How does an antibody grip a patch where acidic side chains sit among aromatic rings, a methionine and exposed backbone? The target, a YCII-related domain-containing protein from Gammaproteobacteria, presents this mixture along a helix and the loop before it. A binder has to cover the greasy parts while leaving the polar groups with partners.

Target: MKYMLLIYNNPEQQPAYGTPEFETMMAGFFAANEKMKSDGVLVDGESLKEPQTATSVRIKAGKTETMDGPFAETREYLGGYYVVDVPDEESAIKYAEMIPSATFGTIEVRAMMDYNPAG

Starting antibody Fv: VH: QVHLVQSGSELKKPGASVKVSCKASGYFDEYQIIKWVRQAPGQGLEWMGWILRKYGYRAYAQGFTGRFVFSLDTSVDTAFLEISSLKTEDTGIYYCATNEQEVDEEEEGPGFALNVWGRGTLVTVSS VL: QSVLTQPPSASGTPGQSVNISCSGSSSLTDDSDVYWYQQLPGTAPKLLIYRNDKRPSGVPDRFSGSKSDTSASLAISGLRSEDEADYYCATYDDITVSNLFGGGTKLTVL

Co-folded model of the target and the binder:
């Protein structure tokens, strides 16, 4: 089954750039990625630029509206994702625990819809 | 504040093994990463990889994924590089290095510079 | 394979200025940081310049760095005989927690 691991970062808890804690966080992301690859479960993953670079789009009364920044204004912002193919949610949670954002933010684990049930 | 003290020179024959130590003295944060760099005689600096104290994660550059093993003994704050099945081309100086955050609270830190280096360990492999 | 290219040698006379180039069309971007290391004969490397143009405490201001696009330069003014050393540029990849070193430049002070 495919699960998405949505990476939410908390800027107030993230290690500062250029510190040993920041480098440890980067090493942790590297190790998690290598573990998922080595286990053959990694389907996809990408990192996003900072939320300040985002543009939000909405159609209201047939008219396109755009706003600078992310749609959701929260303490934790979407920083990236992984897609893993694992037997169950428990397995997906174990991989999520390896991701440093589980400590410095939140990982949302969500099952993906299967649009090819015949195949 | 952190100082890296490396073990002394080694003279080995092809096929032997060697274990180079890199002892951290002074303050050694659990988040610090020990990096390894090789320098063959008359050659430039060559990135080998790293070991993270916290969790024991490690990574090796391409070309160092076989006979080279990083390890750490946290009870004595010592990192090790072990090279097995030594070849004459393994001859060189092996440095450990790390990044230490400045004590000064100025906004500009050293980034990810290697600002702490051991003196290097010369490993000579000859018949 | 990413490569940082430095001239293999450079030279100058005492009191002159010298520039050492570092280029990497695939290895350096506008977002990359460049670091410079000095290696005096028989010694470990020492950090000379960090984050393109910044000097650690204790490095004289006659050493300066610059970066634009896919290239960087180390400038040494007021050359002294003790500046005779090997100089390495490097960049850092925070995804792999890895350094990429240039091939080094041997500076001779004549």

All structures and changes in binding described here are computed, and none is measured. Numbering runs sequentially along each chain. Antibody residues carry VH or VL, and residues without a chain label belong to the target. Each mutant is built on and compared with the current lead, initially the starting Fv.

Q: What does VH Y31→L + VH Y57→K do?

A: The modelled interface deteriorates sharply. In the lead, VH Y31 lies against P20, E21 and T24, with a backbone hydrogen bond to T24, while VH Y57 covers G28 and A31. The mutant cannot be placed reliably on the target. Losing broad rings at both ends of the helix is a plausible cause, but neither mutation can be blamed alone.

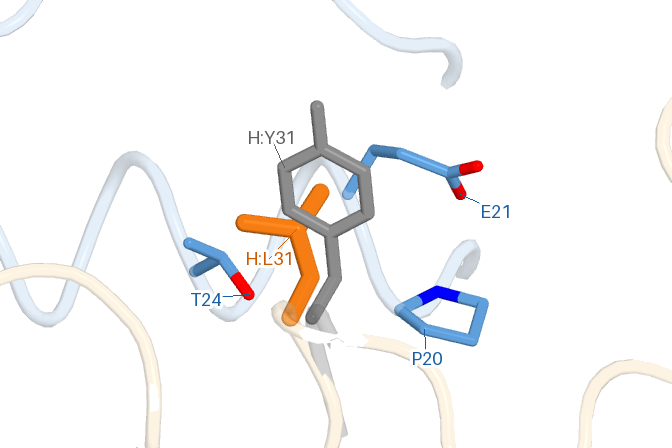
VH Y31→L, overlaid on the lead's pose, with the old side chain gray, the new one orange and target P20, E21 and T24 blue. Only one of the repeated predictions is pictured each time, with dashes for its possible hydrogen bonds; only those that persist from model to model count as bonds in the text.

Q: How does VL Y92→R fare?

A: It is predicted to impair binding. The tyrosine's hydrogen bond to E23 becomes a salt bridge, while VH Y31 loses touch with E21 and VH Q101 with T19. E23 already pairs with VH K35, so another positive charge may not repay the cost of taking it out of water.

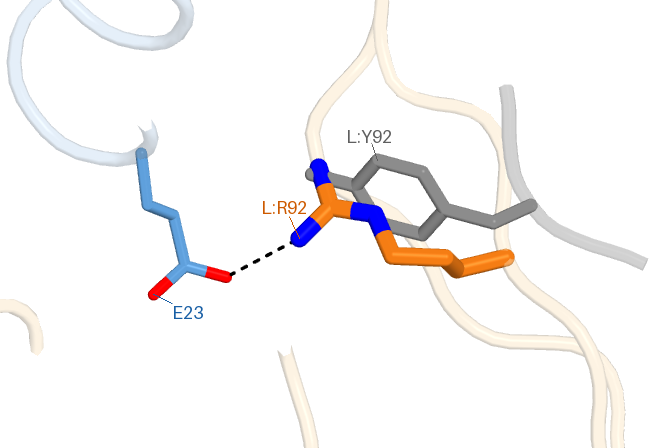
VL Y92→R beside target E23.

Q: What follows from VL T96→V?

A: Predicted binding is essentially unchanged. Threonine and valine have similar branched shapes, and both rest against F30, which suggests that the hydroxyl matters little. The lead keeps threonine.

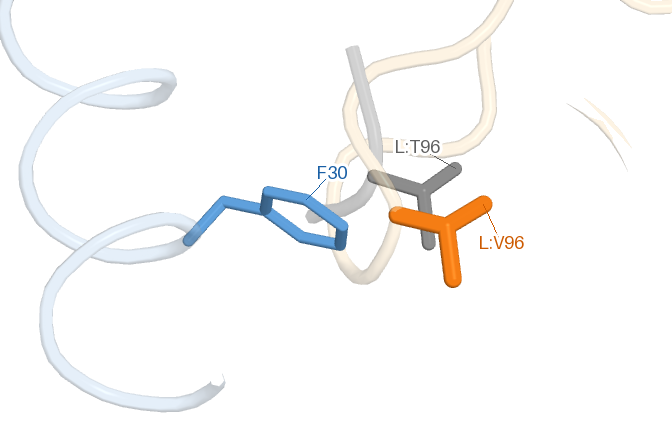
VL T96→V beside target F30.

Q: What about VH F112→R + VL T96→W?

A: This mutant is far less likely to bind, by the model. In the lead, VH F112 of CDR-H3 nestles among Y17, G18, F22 and E23, and VL T96 meets F30. No dependable arrangement emerges for the mutant. A charge may be unwelcome in the phenylalanine's niche, tryptophan may be too large beside F30, or both.

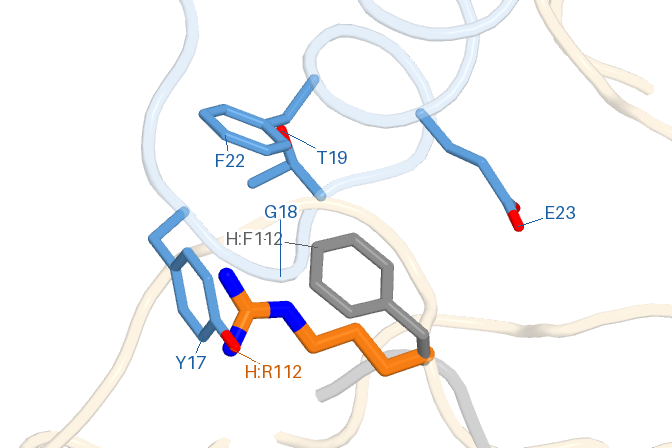
VH F112→R, overlaid on the lead's pose, with target Y17, G18, T19, F22 and E23.

Q: What is the effect of VH L52→T?

A: The modelled interface improves, and this mutant becomes the current lead. Leucine at this CDR-H2 position presses against T24, whereas threonine only grazes A27. Meanwhile VH Y55 gains contact with T24, and VH Y57 with A27. The smaller side chain seems to let the neighbouring rings settle onto the helix.

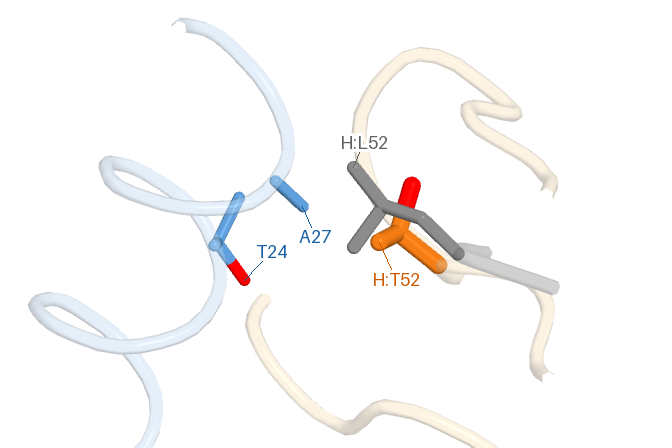
VH L52→T with target T24 and A27.

Q: How does VH N99→L compare?

A: It is predicted to improve binding and is carried forward. The asparagine in CDR-H3 skims G18, P20 and E23, and leucine does much the same while also brushing T19. Such faint contacts do not explain the gain, though replacing a partly buried amide that lacks good partners could help.

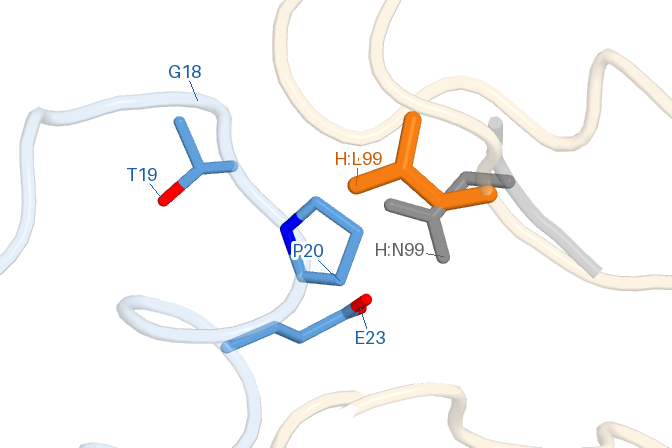
VH N99→L with target G18, T19, P20 and E23.

Q: What does VL D94→Y do?

A: The mutant is about as likely to bind as the lead, by the model. Aspartate already touches M26. Tyrosine keeps that contact and also lies against Y17, forming a hydrogen bond to it. These additions bring no clear predicted benefit, so aspartate stays.

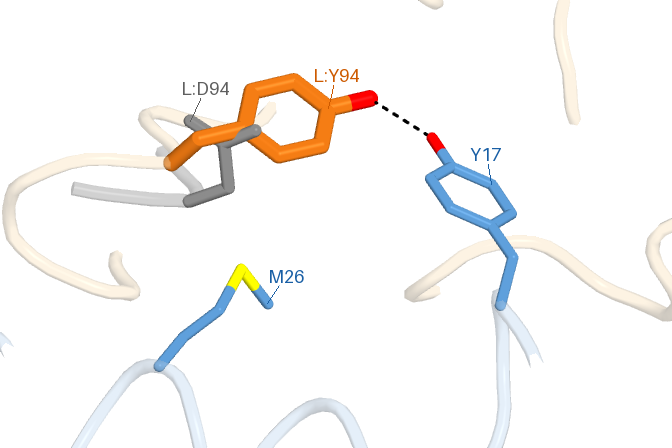
VL D94→Y with target Y17 and M26.

Q: What comes of VH I33→V + VH G109→N?

A: The model finds this mutant more likely to bind, and both mutations enter the current lead. Valine preserves isoleucine's contact with E23. Where glycine has no lasting contact, asparagine leans on Y17 and hydrogen-bonds to its backbone. VH D29 also settles against P20 and VH L99 against T19, while VL Y92 loses some contact with E23. The backbone bond is an attractive explanation, but neither mutation is tested alone.

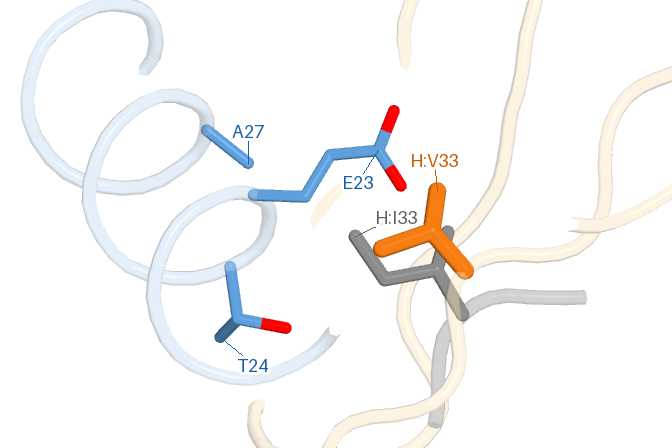
VH I33→V with target E23, T24 and A27.

Q: How does VH F112→W + VL Y92→K fare?

A: The modelled interface deteriorates. Tryptophan retains phenylalanine's contacts with Y17, F22, E23 and M26 but gives up G18. Lysine finds no stable partner on the target, so the tyrosine's hydrogen bond to E23 and contact with M26 disappear. Together with the arginine mutant, this suggests that a cation is a poor substitute for VL Y92, although tryptophan may share the blame.

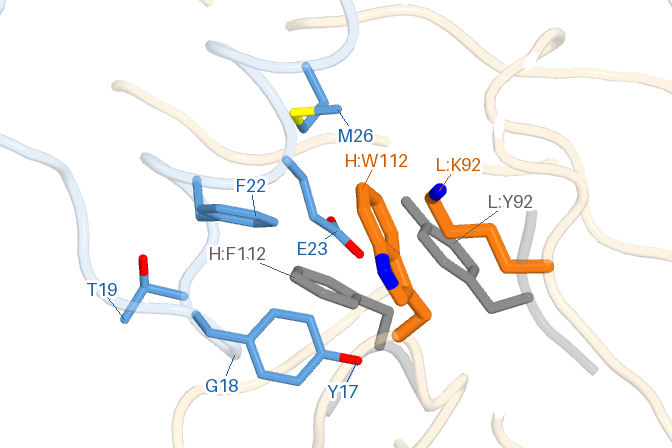
VH F112→W + VL Y92→K with target Y17, G18, T19, F22, E23 and M26.

Q: What happens with VH A59→V?

A: It is predicted to impair binding severely. Alanine sits against F30, and valine reaches A27 as well. However, VH W50 loses F30 and picks up E23, VH V33 loses E23, and VH D29 loses P20. The extra methyl groups probably crowd a close fit around F30 and shift the helix against the antibody.

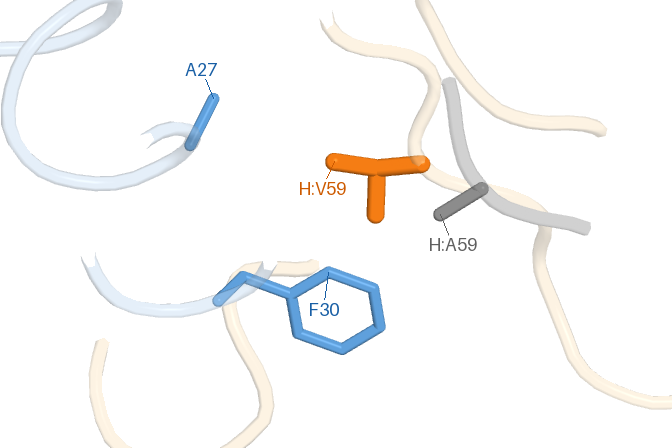
VH A59→V with target A27 and F30.

Q: What is the effect of VH Y31→H?

A: The modelled interface holds roughly steady, and the lead keeps tyrosine. Histidine retains the contacts with P20 and E21 and the backbone hydrogen bond to T24, though it no longer lies against T24, and VH Q101 slips from P20. A smaller ring appears able to do most of this job.

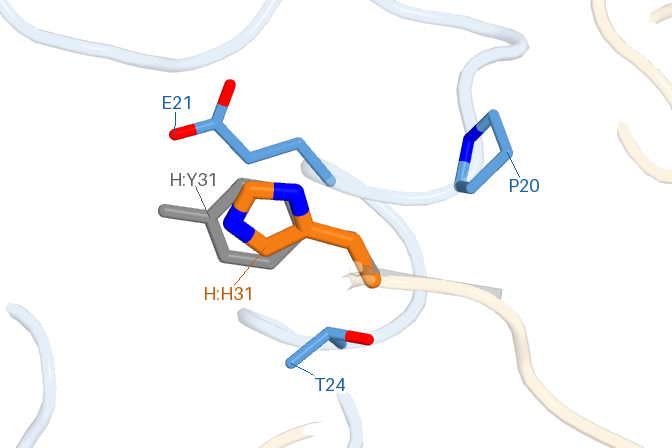
VH Y31→H with target P20, E21 and T24.

Q: What about VH L99→R + VL D94→G?

A: By the model, binding becomes less likely. Arginine trades leucine's contact with T19 for one with P20 and a hydrogen bond to the G18 backbone. Glycine scarcely reaches M26, which the aspartate rests against, and VH N109 and VH D29 ease away from Y17 and P20 respectively. The cost could come from burying a charge, uncovering M26 or loosening CDR-L3.

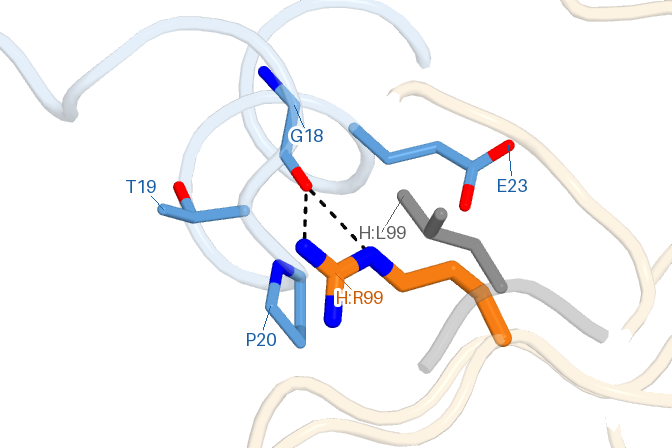
VH L99→R with target G18, T19, P20 and E23.

Q: What does VH G111→P do?

A: The mutation is predicted to impair binding. Glycine only skims Y17 and G18, whereas proline sits against both, and VH F112 gains a backbone-to-backbone hydrogen bond with G18. In exchange, VH N109 loses its bond to the Y17 backbone, VH D29 leaves P20 and VH V33 leaves E23. Proline's rigidity may hold CDR-H3 in a shape that fits less well overall.

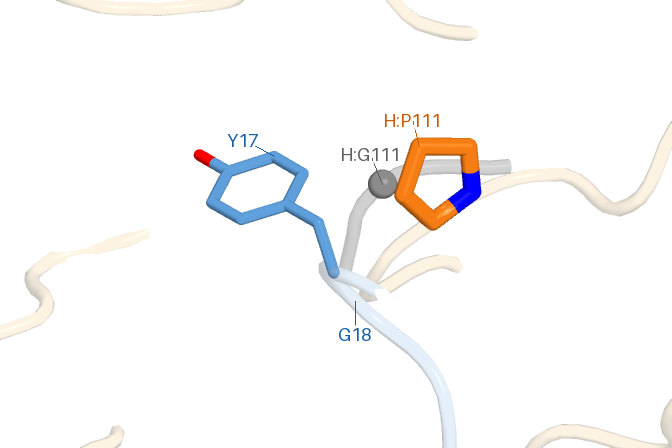
VH G111→P with target Y17 and G18.

Q: How does VH Q32→S + VH T52→L compare?

A: The modelled interface deteriorates greatly. Serine swaps glutamine's glancing contact with P20 for one with T24. The restored leucine bears on T24 and A27, which threonine merely brushes, and VH Y55 and VH Y57 lose their respective contacts with those residues. This mirrors VH L52→T and supports the idea that leucine obstructs the rings, though serine may add to the loss.

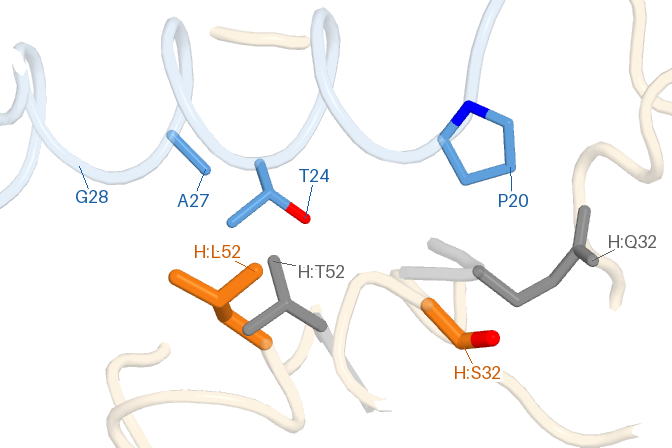
VH Q32→S + VH T52→L with target P20, T24, A27 and G28.

Q: What follows from VH Q101→H?

A: Predicted binding stays about the same. Glutamine lies along T19 and P20, while histidine meets G18 and T19 and hydrogen-bonds to the G18 backbone. The exchange appears to be even, and glutamine remains.

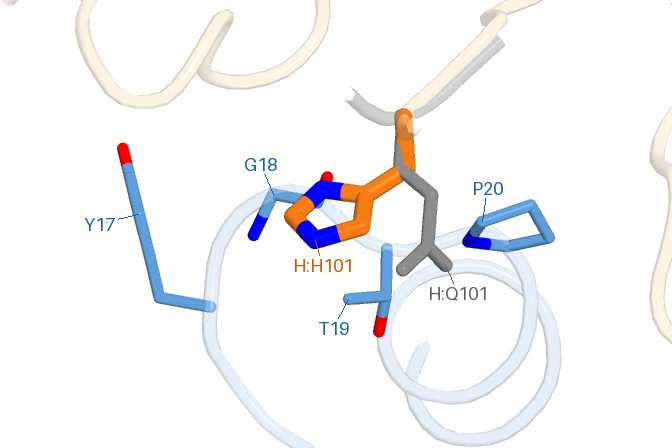
VH Q101→H with target Y17, G18, T19 and P20.

The best design overall carries VH I33→V + VH L52→T + VH N99→L + VH G109→N. By the model, it is far more likely to bind than the starting Fv, and its interface is predicted with confidence.

Final Fv: VH: QVHLVQSGSELKKPGASVKVSCKASGYFDEYQVIKWVRQAPGQGLEWMGWITRKYGYRAYAQGFTGRFVFSLDTSVDTAFLEISSLKTEDTGIYYCATLEQEVDEEEENPGFALNVWGRGTLVTVSS VL: QSVLTQPPSASGTPGQSVNISCSGSSSLTDDSDVYWYQQLPGTAPKLLIYRNDKRPSGVPDRFSGSKSDTSASLAISGLRSEDEADYYCATYDDITVSNLFGGGTKLTVL

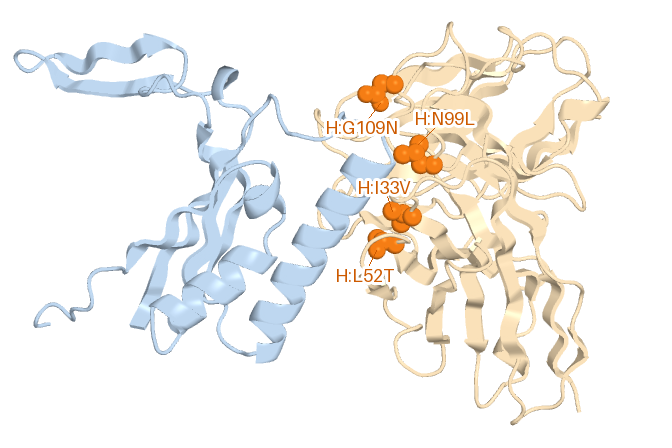
The final complex, with the target pale blue, the antibody pale orange and side chains that differ from the start as orange spheres.

Against this target, the predictions favor aromatic cover for the helix and its preceding loop. VH F112 sits among Y17, F22 and M26, while VH W50, VH Y55 and VH Y57 line the stretch from T24 to A31. Either tyrosine or histidine serves at VH 31, over P20 and E21. Small neighbours appear to give the rings room, notably threonine at VH 52 and alanine at VH 59.

For the polar groups, the favored design pairs E23 with VH K35 and the neutral hydrogen bond of VL Y92. It offers the Y17 backbone an asparagine at VH 109, a choice supported only together with valine at VH 33. Beside T19, leucine at VH 99 is preferred to asparagine. Valine at VL 96, tyrosine at VL 94 and histidine at VH 101 are tolerated without clear gain.

The predictions argue against extra bulk at VH 52 or VH 59, proline at VH 111 and a positive charge at VL 92. Paired mutants also cast doubt on replacing VH Y57 or VH F112 with a cation. A new hydrogen bond or salt bridge does not by itself improve predicted binding, so each should be weighed against the contacts it displaces.